# Designing a minibinder against a bacterial PIN domain-containing protein

The target was a PIN domain-containing protein from bacteria.

Target sequence: MKIYLDNCCFNRPFDDQLQLRILLESEAKLRIQENIRSGTFELVWSYILDYENSQNPFLERREQIIKWRRYSDKDIEENEEVLNIASMIMKHGIKKLDSLHLACAIEANTDYFLTTDDGVIKKAKYIKNIQIVDPIAFIKEVNI

Starting minibinder sequence: SKEELIRRFKALRKEVPAEHQSDYDEVAAGIADGDKERIAYHRNRIRPNAYADPEFLARNEDEVNSLRRAIFDYLTQ

In silico complex, binder last:
């Protein structure tokens, strides 16, 4: 099973929120990471992940994310097909950067696109050829 | 079932030092009362201790992993 993590799935989005949310997101991300390390999940990487990570001003966070690149089995480069797919996705009101992430995941034939961005999830019905889920829903669906 | 989860937490409680047993009791009580935040608060306190004791983990790894999954399923239903 190939998975693509949106940049937000590498970090916890609401660290100061309710204890329940912290527990559930933490457990979900921990299980996903365990399955990436074991090779159960094939991690997809892309030039957009590298770009977005490079824009993060915090060195520690950049280094934390880049450590995951070595576990990836596929690294999508910019190409005409990715740009065409992203343009089509943008027509549904999805922001450019998110559309490029999705396009890379689709180009890689990714089974699941994992994100905590509610705006992207709400628009998942318009995007074919990939399942778009949050990490908590993902763990429940694949039963890990 | 929540009754089974309560029994499993109480059984696991017996394997830890007395100073950590209260958090296991609180998770069981939270399950009984349906208090998800109480469950989460005390479950979060248990995690560091379980991973810090290699002998406990070696004896109980399968049950710990199974129970982590079951609690996640309960909390997300």

All structures and outcomes here were computed rather than measured, with each variant ranked by how favorably a structure prediction model judged its interface.

## 1. N44L

The mutation N44L ranked worse than the starting design. It replaced a polar amide on the binder's third helix with a hydrophobic side chain of similar size. Leucine can help where it meets a nonpolar surface, but the model could not place either design on the target with confidence, so there were no reliable contacts to explain the drop. The starting design remained the running best.

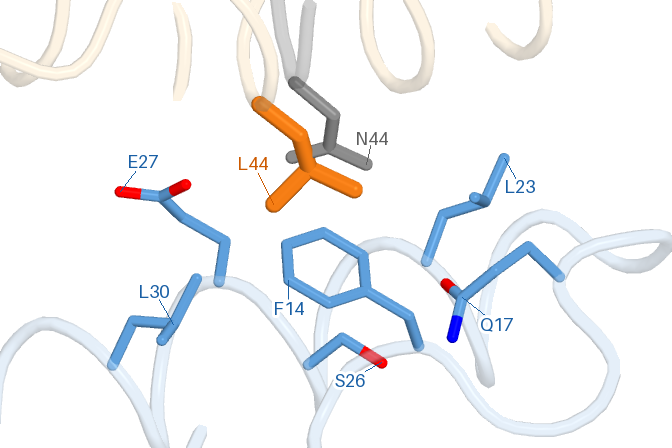
N44L is shown near target Q17, L23, S26 and E27, with the old binder laid onto the new pose, the old side chain in gray, the new one in orange and target residues in blue. Throughout, dashed lines are the polar contacts of just the one model drawn; the text goes by what most predictions agree on, which may be fewer bonds.

## 2. A40Q

A40Q also ranked worse than the start and was dropped. One turn earlier on helix 3, it exchanged a methyl group for a longer, polar side chain. Glutamine offers hydrogen bonds but needs more room. Whether that mattered was unclear, because the binder's position was uncertain both before and after.

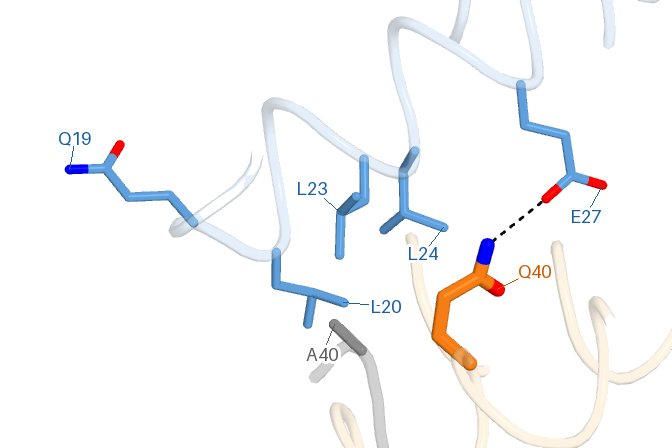
A40Q is shown with target Q19, L20, L23, L24 and E27.

## 3. N44P + R47L + T76I

Together, N44P + R47L + T76I ranked worse, leaving the start as the running best. The variant put a proline and a leucine into helix 3 and an isoleucine near the end of helix 4. Proline lacks the backbone NH that a helix uses for hydrogen bonding, making it a plausible liability. With the docking still unresolved, however, no single mutation could be blamed.

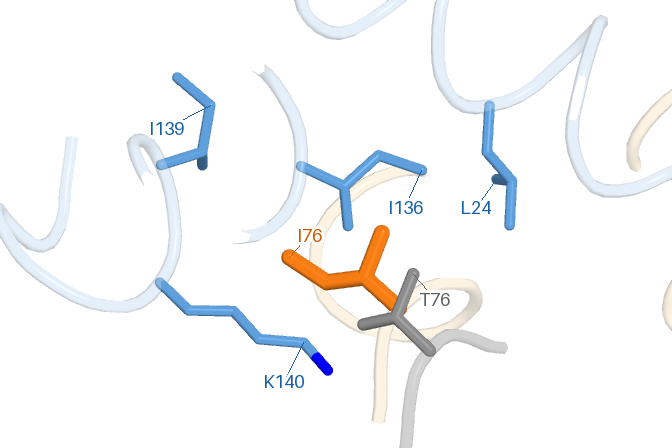
T76I is shown with target L24, I136, I139 and K140.

## 4. R43N

With R43N, the design ranked far better and became the running best. The model now settled on a binding arrangement, in which the binder's N43, on helix 3, rested against target L23.

Arginine is long and positively charged, whereas asparagine is short and neutral. One reasonable inference is that the shorter residue let the helix lie close to the target's leucine without crowding it or burying a charge. The arginine had no dependable contacts for comparison, so the mechanism stayed uncertain, although the gain clearly belonged to this mutation.

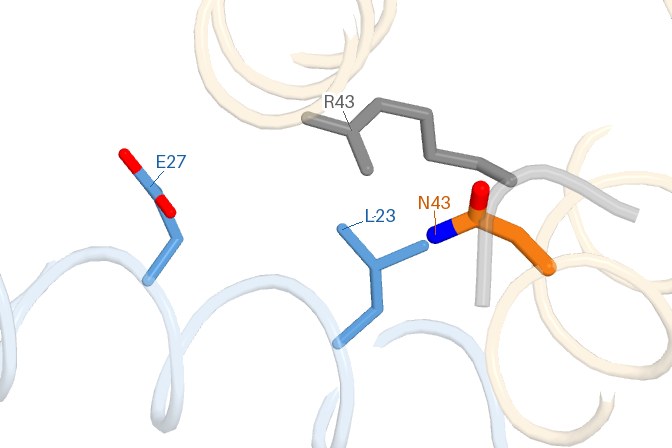
R43N is shown with target L23 and E27.

## 5. E37H

E37H ranked worse than the running best and was not kept. The binder's E37, on helix 3, had lain against target L18 and Q19 and formed hydrogen bonds to the backbone of Q19 and L20. Histidine touched Q19 and L23 but lost those bonds. A carboxylate is well suited to accepting hydrogen bonds from exposed backbone NH groups at the start of a helix, which may have been the glutamate's role.

The interface shifted elsewhere too. Binder A40 lost contact with target Q19 and L20, and binder Y41 with Q19. Binder N44 gained a hydrogen bond to the backbone of target L23, and binder F72 reached target A28, but these additions apparently did not compensate.

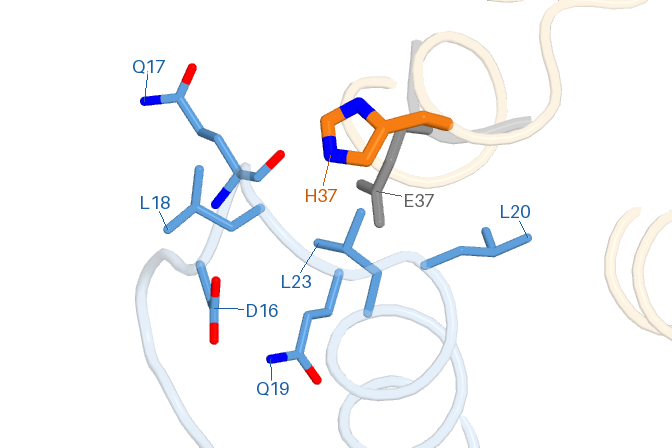
E37H is shown with target D16 through L20 and L23, with the old binder laid onto the new pose.

## 6. K36E + Y41H + R47E

The combination K36E + Y41H + R47E ranked better, and all three mutations joined R43N in the running best. All lay on helix 3. Binder residue 36 leaned on target L20 as either lysine or glutamate, both of which have a nonpolar stem beneath the charged tip. Residue 41 likewise stayed against target Q19 when tyrosine became the smaller histidine. R47 had only grazed target E27, and E47 had no persistent partner.

These contacts did not explain the improvement. The binder became more negatively charged, which might have mattered, but none of the mutations was tested alone.

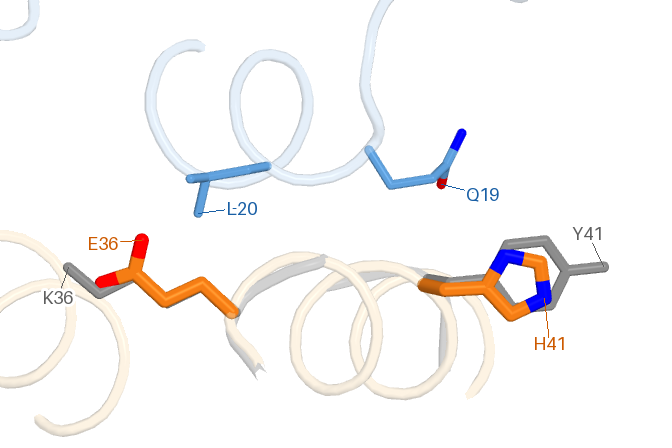
K36E and Y41H are shown with target Q19 and L20.

## 7. A40Y + N44Y + R68S

A40Y + N44Y + R68S ranked far worse and was discarded. In the running best, binder A40 nestled against target Q19, L20 and L23. Binder N44 hydrogen-bonded to both the side chain and backbone of Q19 while touching L23. On helix 4, binder R68 lay along target E27 and L30 and formed salt bridges with E27 and E34.

The variant no longer docked convincingly. The tyrosines may have crowded a close-fitting patch, and serine could supply neither arginine's reach nor its charge, but these effects could not be separated.

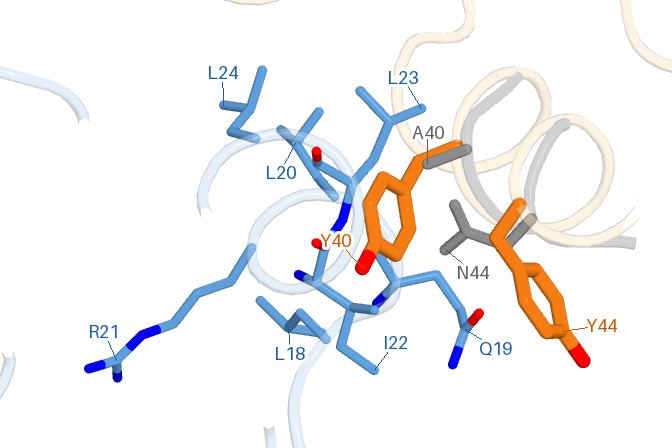
A40Y and N44Y are shown with target L18 through L24, with the variant laid onto the earlier design's pose.

## 8. T76D

On its own, T76D ranked far worse, so threonine stayed. The binder's T76, at the end of helix 4, had touched target L24 and K140 and hydrogen-bonded to K140 through both its side chain and its backbone. With aspartate, the model lost confidence in the binder's placement.

An acid beside a lysine might look attractive. Threonine, however, combines a hydroxyl for hydrogen bonding with a methyl group suited to a neighboring leucine. Aspartate probably served this mixed environment poorly by bringing a charge next to L24.

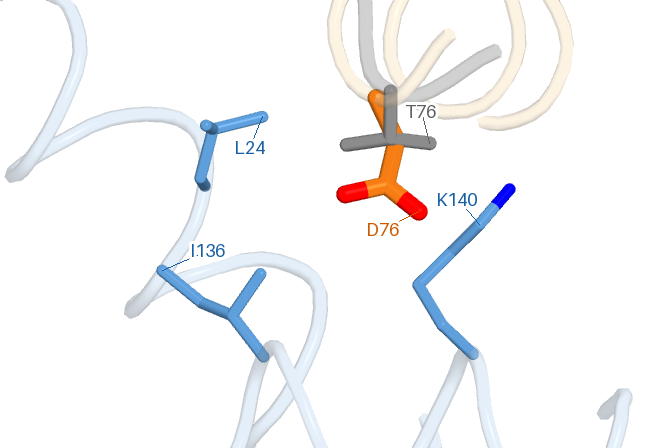
T76D is shown with target L24, I136 and K140, with the variant laid onto the earlier design's pose.

## 9. D73Y

D73Y ranked far worse than the running best and was rejected. The binder's D73, on helix 4, had formed a salt bridge with target R31, and the tyrosine variant had no well-defined position on the target. An aromatic ring can stack against arginine, but it cannot neutralize the charge. The loss of the ion pair, the added bulk, or both could account for the result.

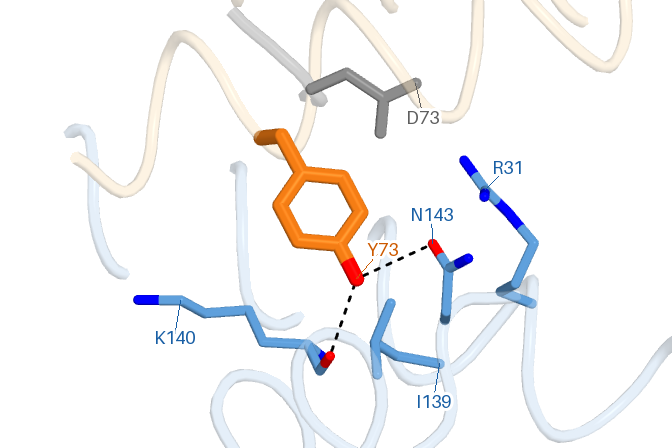
D73Y is shown with target R31, I139, K140 and N143.

## 10. E36R + L75Q + T76I

The variant carrying E36R + L75Q + T76I ranked far worse and was set aside. Binder E36 had touched target L20, binder L75 on helix 4 had covered L20 and L23, and binder T76 had engaged L24 and K140. None of these contacts could be established in the uncertain complex that resulted.

Glutamine placed a polar amide where leucine had met leucines, and isoleucine removed the hydroxyl at position 76. Either could have been costly, as could the charge reversal at position 36.

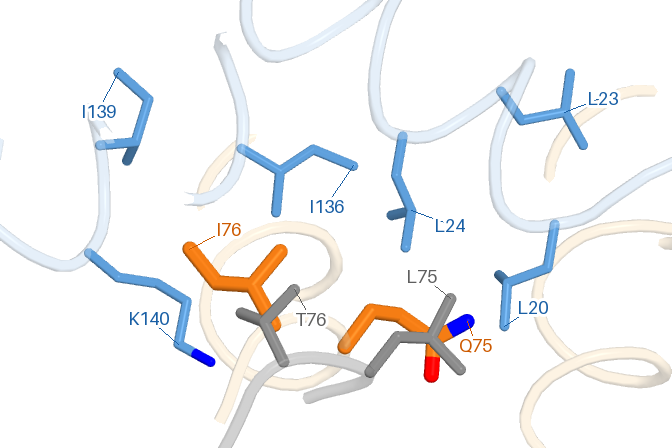
T76I and L75Q are shown with target L20, L23, L24, I136, I139 and K140.

## 11. A40V + R68E + L75E

A40V + R68E + L75E left the running best unchanged, ranking far worse. Valine added a branch where binder A40 had fitted against target Q19, L20 and L23. Binder E68 brought a negative charge to the position that had paired with target E27 and E34, and binder E75 brought another to the position facing L20 and L23.

No reliable docking emerged. Crowding, repulsion and the cost of burying a charge were all plausible, and their shares remained unknown.

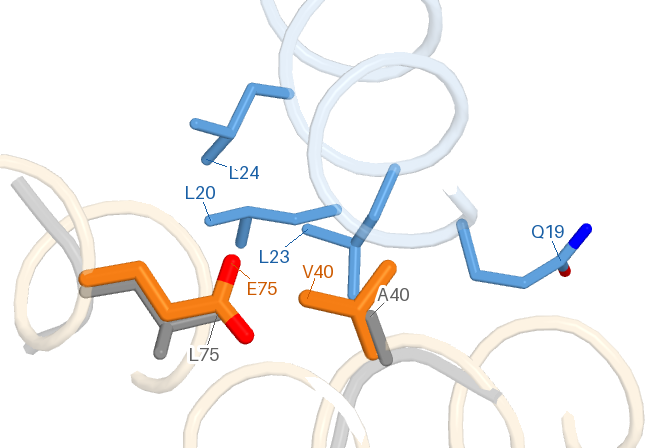
A40V and L75E are shown with target Q19, L20, L23 and L24, with the variant laid onto the earlier design's pose.

## 12. V27L + I39K + N44F

Combining V27L + I39K + N44F gave a design that ranked far worse and was not retained. Binder V27, on helix 2, and I39, on helix 3, had made no lasting contact with the target, though changing them could have disturbed the binder's own fold. Phenylalanine at position 44 removed the amide that had hydrogen-bonded to target Q19.

The model was again unsure where the binder sat. The result was consistent with a need for a small polar residue at position 44, without isolating it.

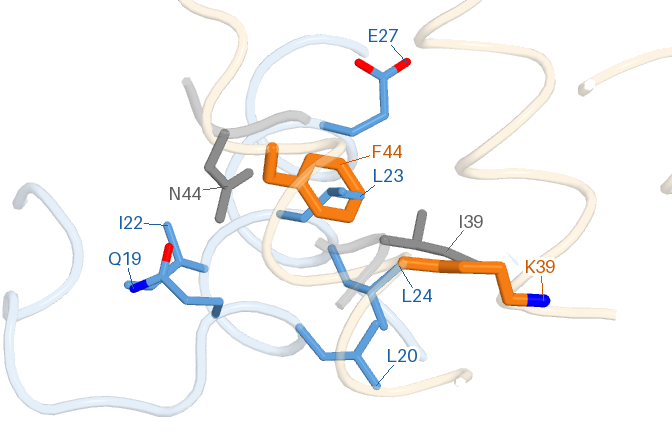
N44F and I39K are shown with target Q19, L20, I22, L23, L24 and E27, with the variant laid onto the earlier design's pose.

## 13. E37S + R69K + Q77L

E37S + R69K + Q77L ranked far worse and was dropped. Here the binder still docked, so the losses could be traced. Serine at position 37 gave up glutamate's contacts with target L18 and Q19 and its hydrogen bonds to the backbone of Q19 and L20.

On helix 4, binder R69 had formed a salt bridge with target E34 and a hydrogen bond to the backbone of I144, despite lying near the like-charged R31. Lysine still touched R31 and kept the hydrogen bond from its own backbone to that residue, but lost the links to E34 and I144. Preserving the charge had not preserved the reach of arginine's branched tip. The binder's terminal residue 77 only brushed target K140 before and after, making positions 37 and 69 the likelier causes.

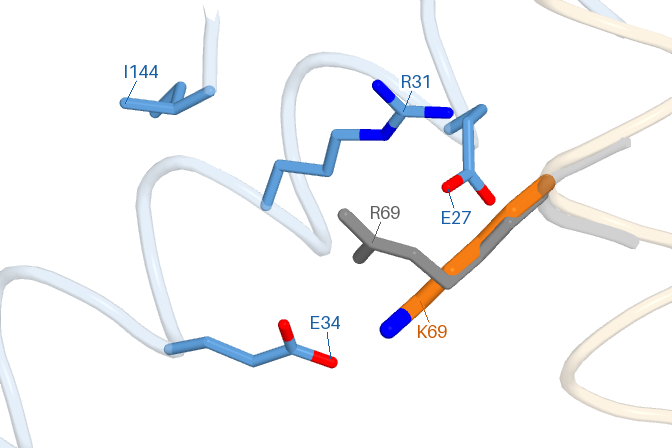
R69K is shown with target E27, R31, E34 and I144.

## 14. E36D + R69P + T76V

The running best also outlasted E36D + R69P + T76V, which ranked far worse. Aspartate shortened the binder side chain that had touched target L20. Proline removed the arginine that had linked target R31, E34 and I144, and may have distorted helix 4. Valine kept threonine's shape but lacked the hydroxyl that had bonded to target K140. The predicted placement became unreliable, and the three effects could not be disentangled.

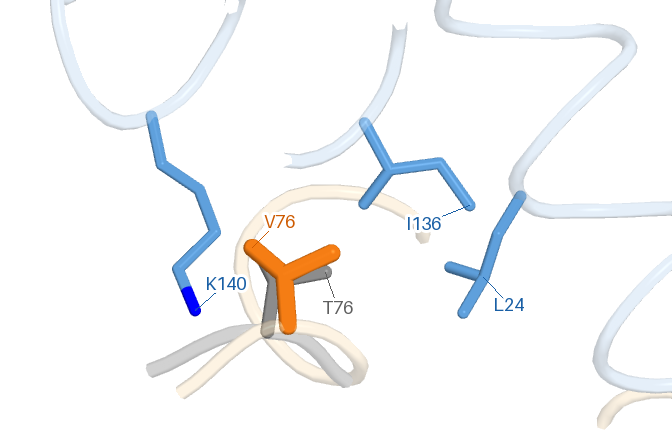
T76V is shown with target L24, I136 and K140.

## 15. A40G

A40G ranked far worse, and alanine was retained. Binder A40 had fitted closely against target Q19, L20 and L23, whereas glycine made only faint contact with the same residues. Removing the methyl group probably left a gap, and glycine's flexibility may also have destabilized helix 3. Since no larger replacement had helped either, alanine appeared to be about the size this spot could use.

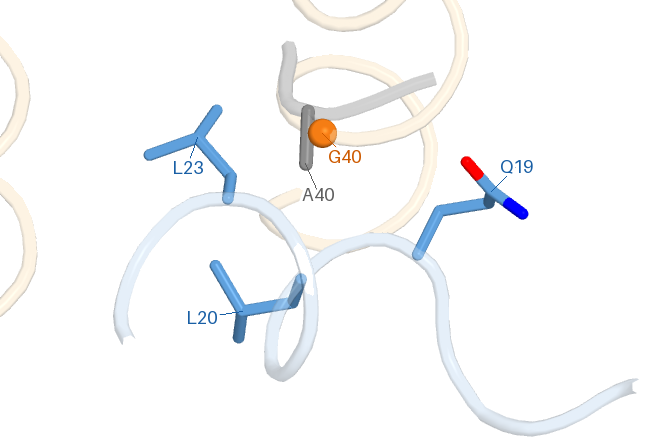
A40G is shown with target Q19, L20 and L23.

## 16. R68D

Reversing a charge with R68D produced a variant that ranked far worse and was discarded. Binder R68 had stretched across target E27 and L30 and paired with E27 and E34. With aspartate, the model found no convincing arrangement. The short, acidic side chain probably both lost the nonpolar contact and repelled the glutamates. This single mutation supported the importance of R68, which earlier combinations had only suggested.

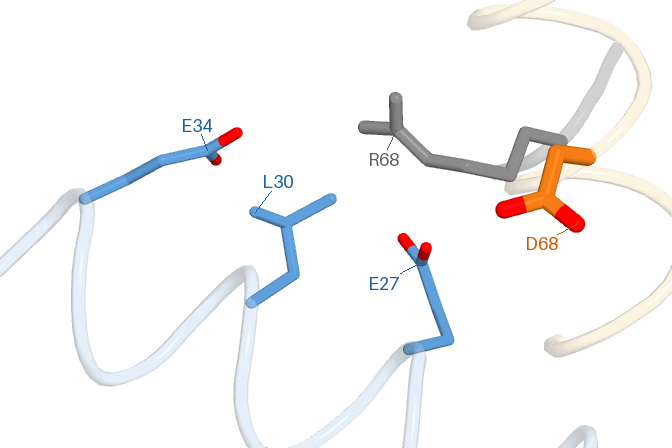
R68D is shown with target E27, L30 and E34, with the variant laid onto the earlier design's pose.

## 17. A40V + N43Q + D73T

A40V + N43Q + D73T ranked far worse and was not carried forward. Valine and glutamine enlarged the binder's A40 and N43, both of which had touched target L23, while threonine removed the charge that had paired with target R31. The docking became uncertain. Crowding around L23 would fit the earlier benefit of shortening residue 43, but the lost salt bridge was an equally plausible explanation.

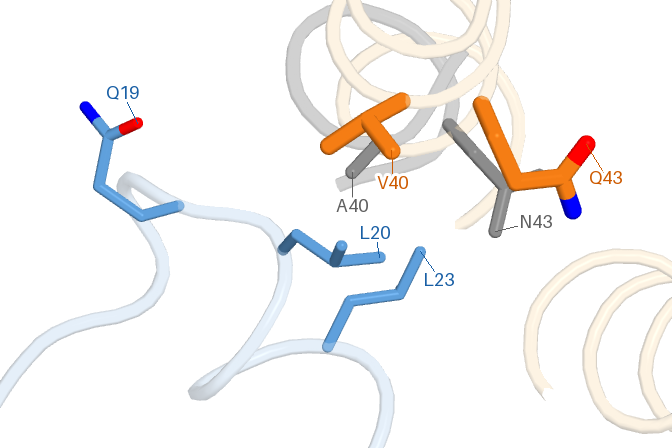
A40V and N43Q are shown with target Q19, L20 and L23.

## 18. A40E + R68T + R69E

With A40E + R68T + R69E, the design ranked far worse, and the running best stood. Glutamate brought bulk and charge to the binder position facing target Q19, L20 and L23. The other mutations removed the arginines that had paired with target E27 and E34 and put an acid in place of one. The model could no longer position the binder confidently, and any of these changes could have contributed.

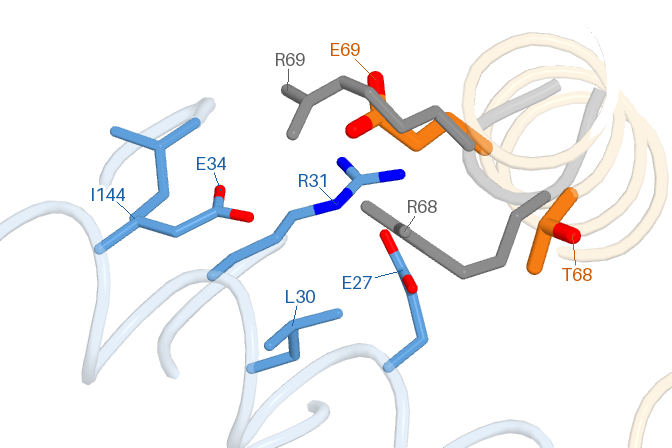
R69E and R68T are shown with target E27, L30, R31, E34 and I144, with the variant laid onto the earlier design's pose.

## The overall best design

The best design was variant 6, carrying K36E + Y41H + R43N + R47E. It ranked far better than the start and had a confidently predicted interface.

Final sequence: SKEELIRRFKALRKEVPAEHQSDYDEVAAGIADGDEERIAHHNNRIEPNAYADPEFLARNEDEVNSLRRAIFDYLTQ

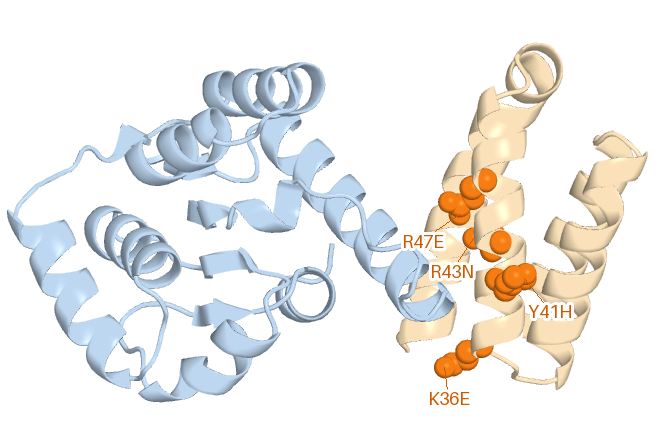
The whole final complex is shown with the target in pale blue, the binder in pale orange and the side chains that differ from the start as orange spheres.

## What this target wants from a binder

Along binder helix 3, the predictions favored a close fit against target Q19, L20 and L23. That meant alanine at position 40, asparagine rather than arginine at 43, and glutamate at 37 to hydrogen-bond with the target backbone. Binder N44 supplied an amide for target Q19, with E36 and H41 adding further contact. E36, H41 and E47 were favored only as a group.

Along helix 4, the predictions favored complementary charges beside a hydrophobic patch. Binder R68 paired with target E27 and E34, R69 with E34, and D73 with R31. Binder L75 covered target L20 and L23, while F72, which was never mutated, lay against L24, E27, R31 and I139. Binder T76 suited the boundary between target L24 and K140 by being partly nonpolar and partly polar.

The clearest changes to avoid, each disfavored alone, were histidine at binder position 37, glycine at 40, aspartate at 68 or 76, and tyrosine at 73. Combined mutations gave weaker warnings against bulk at 40 and 44, polar residues at 75 and replacing the arginine at 69.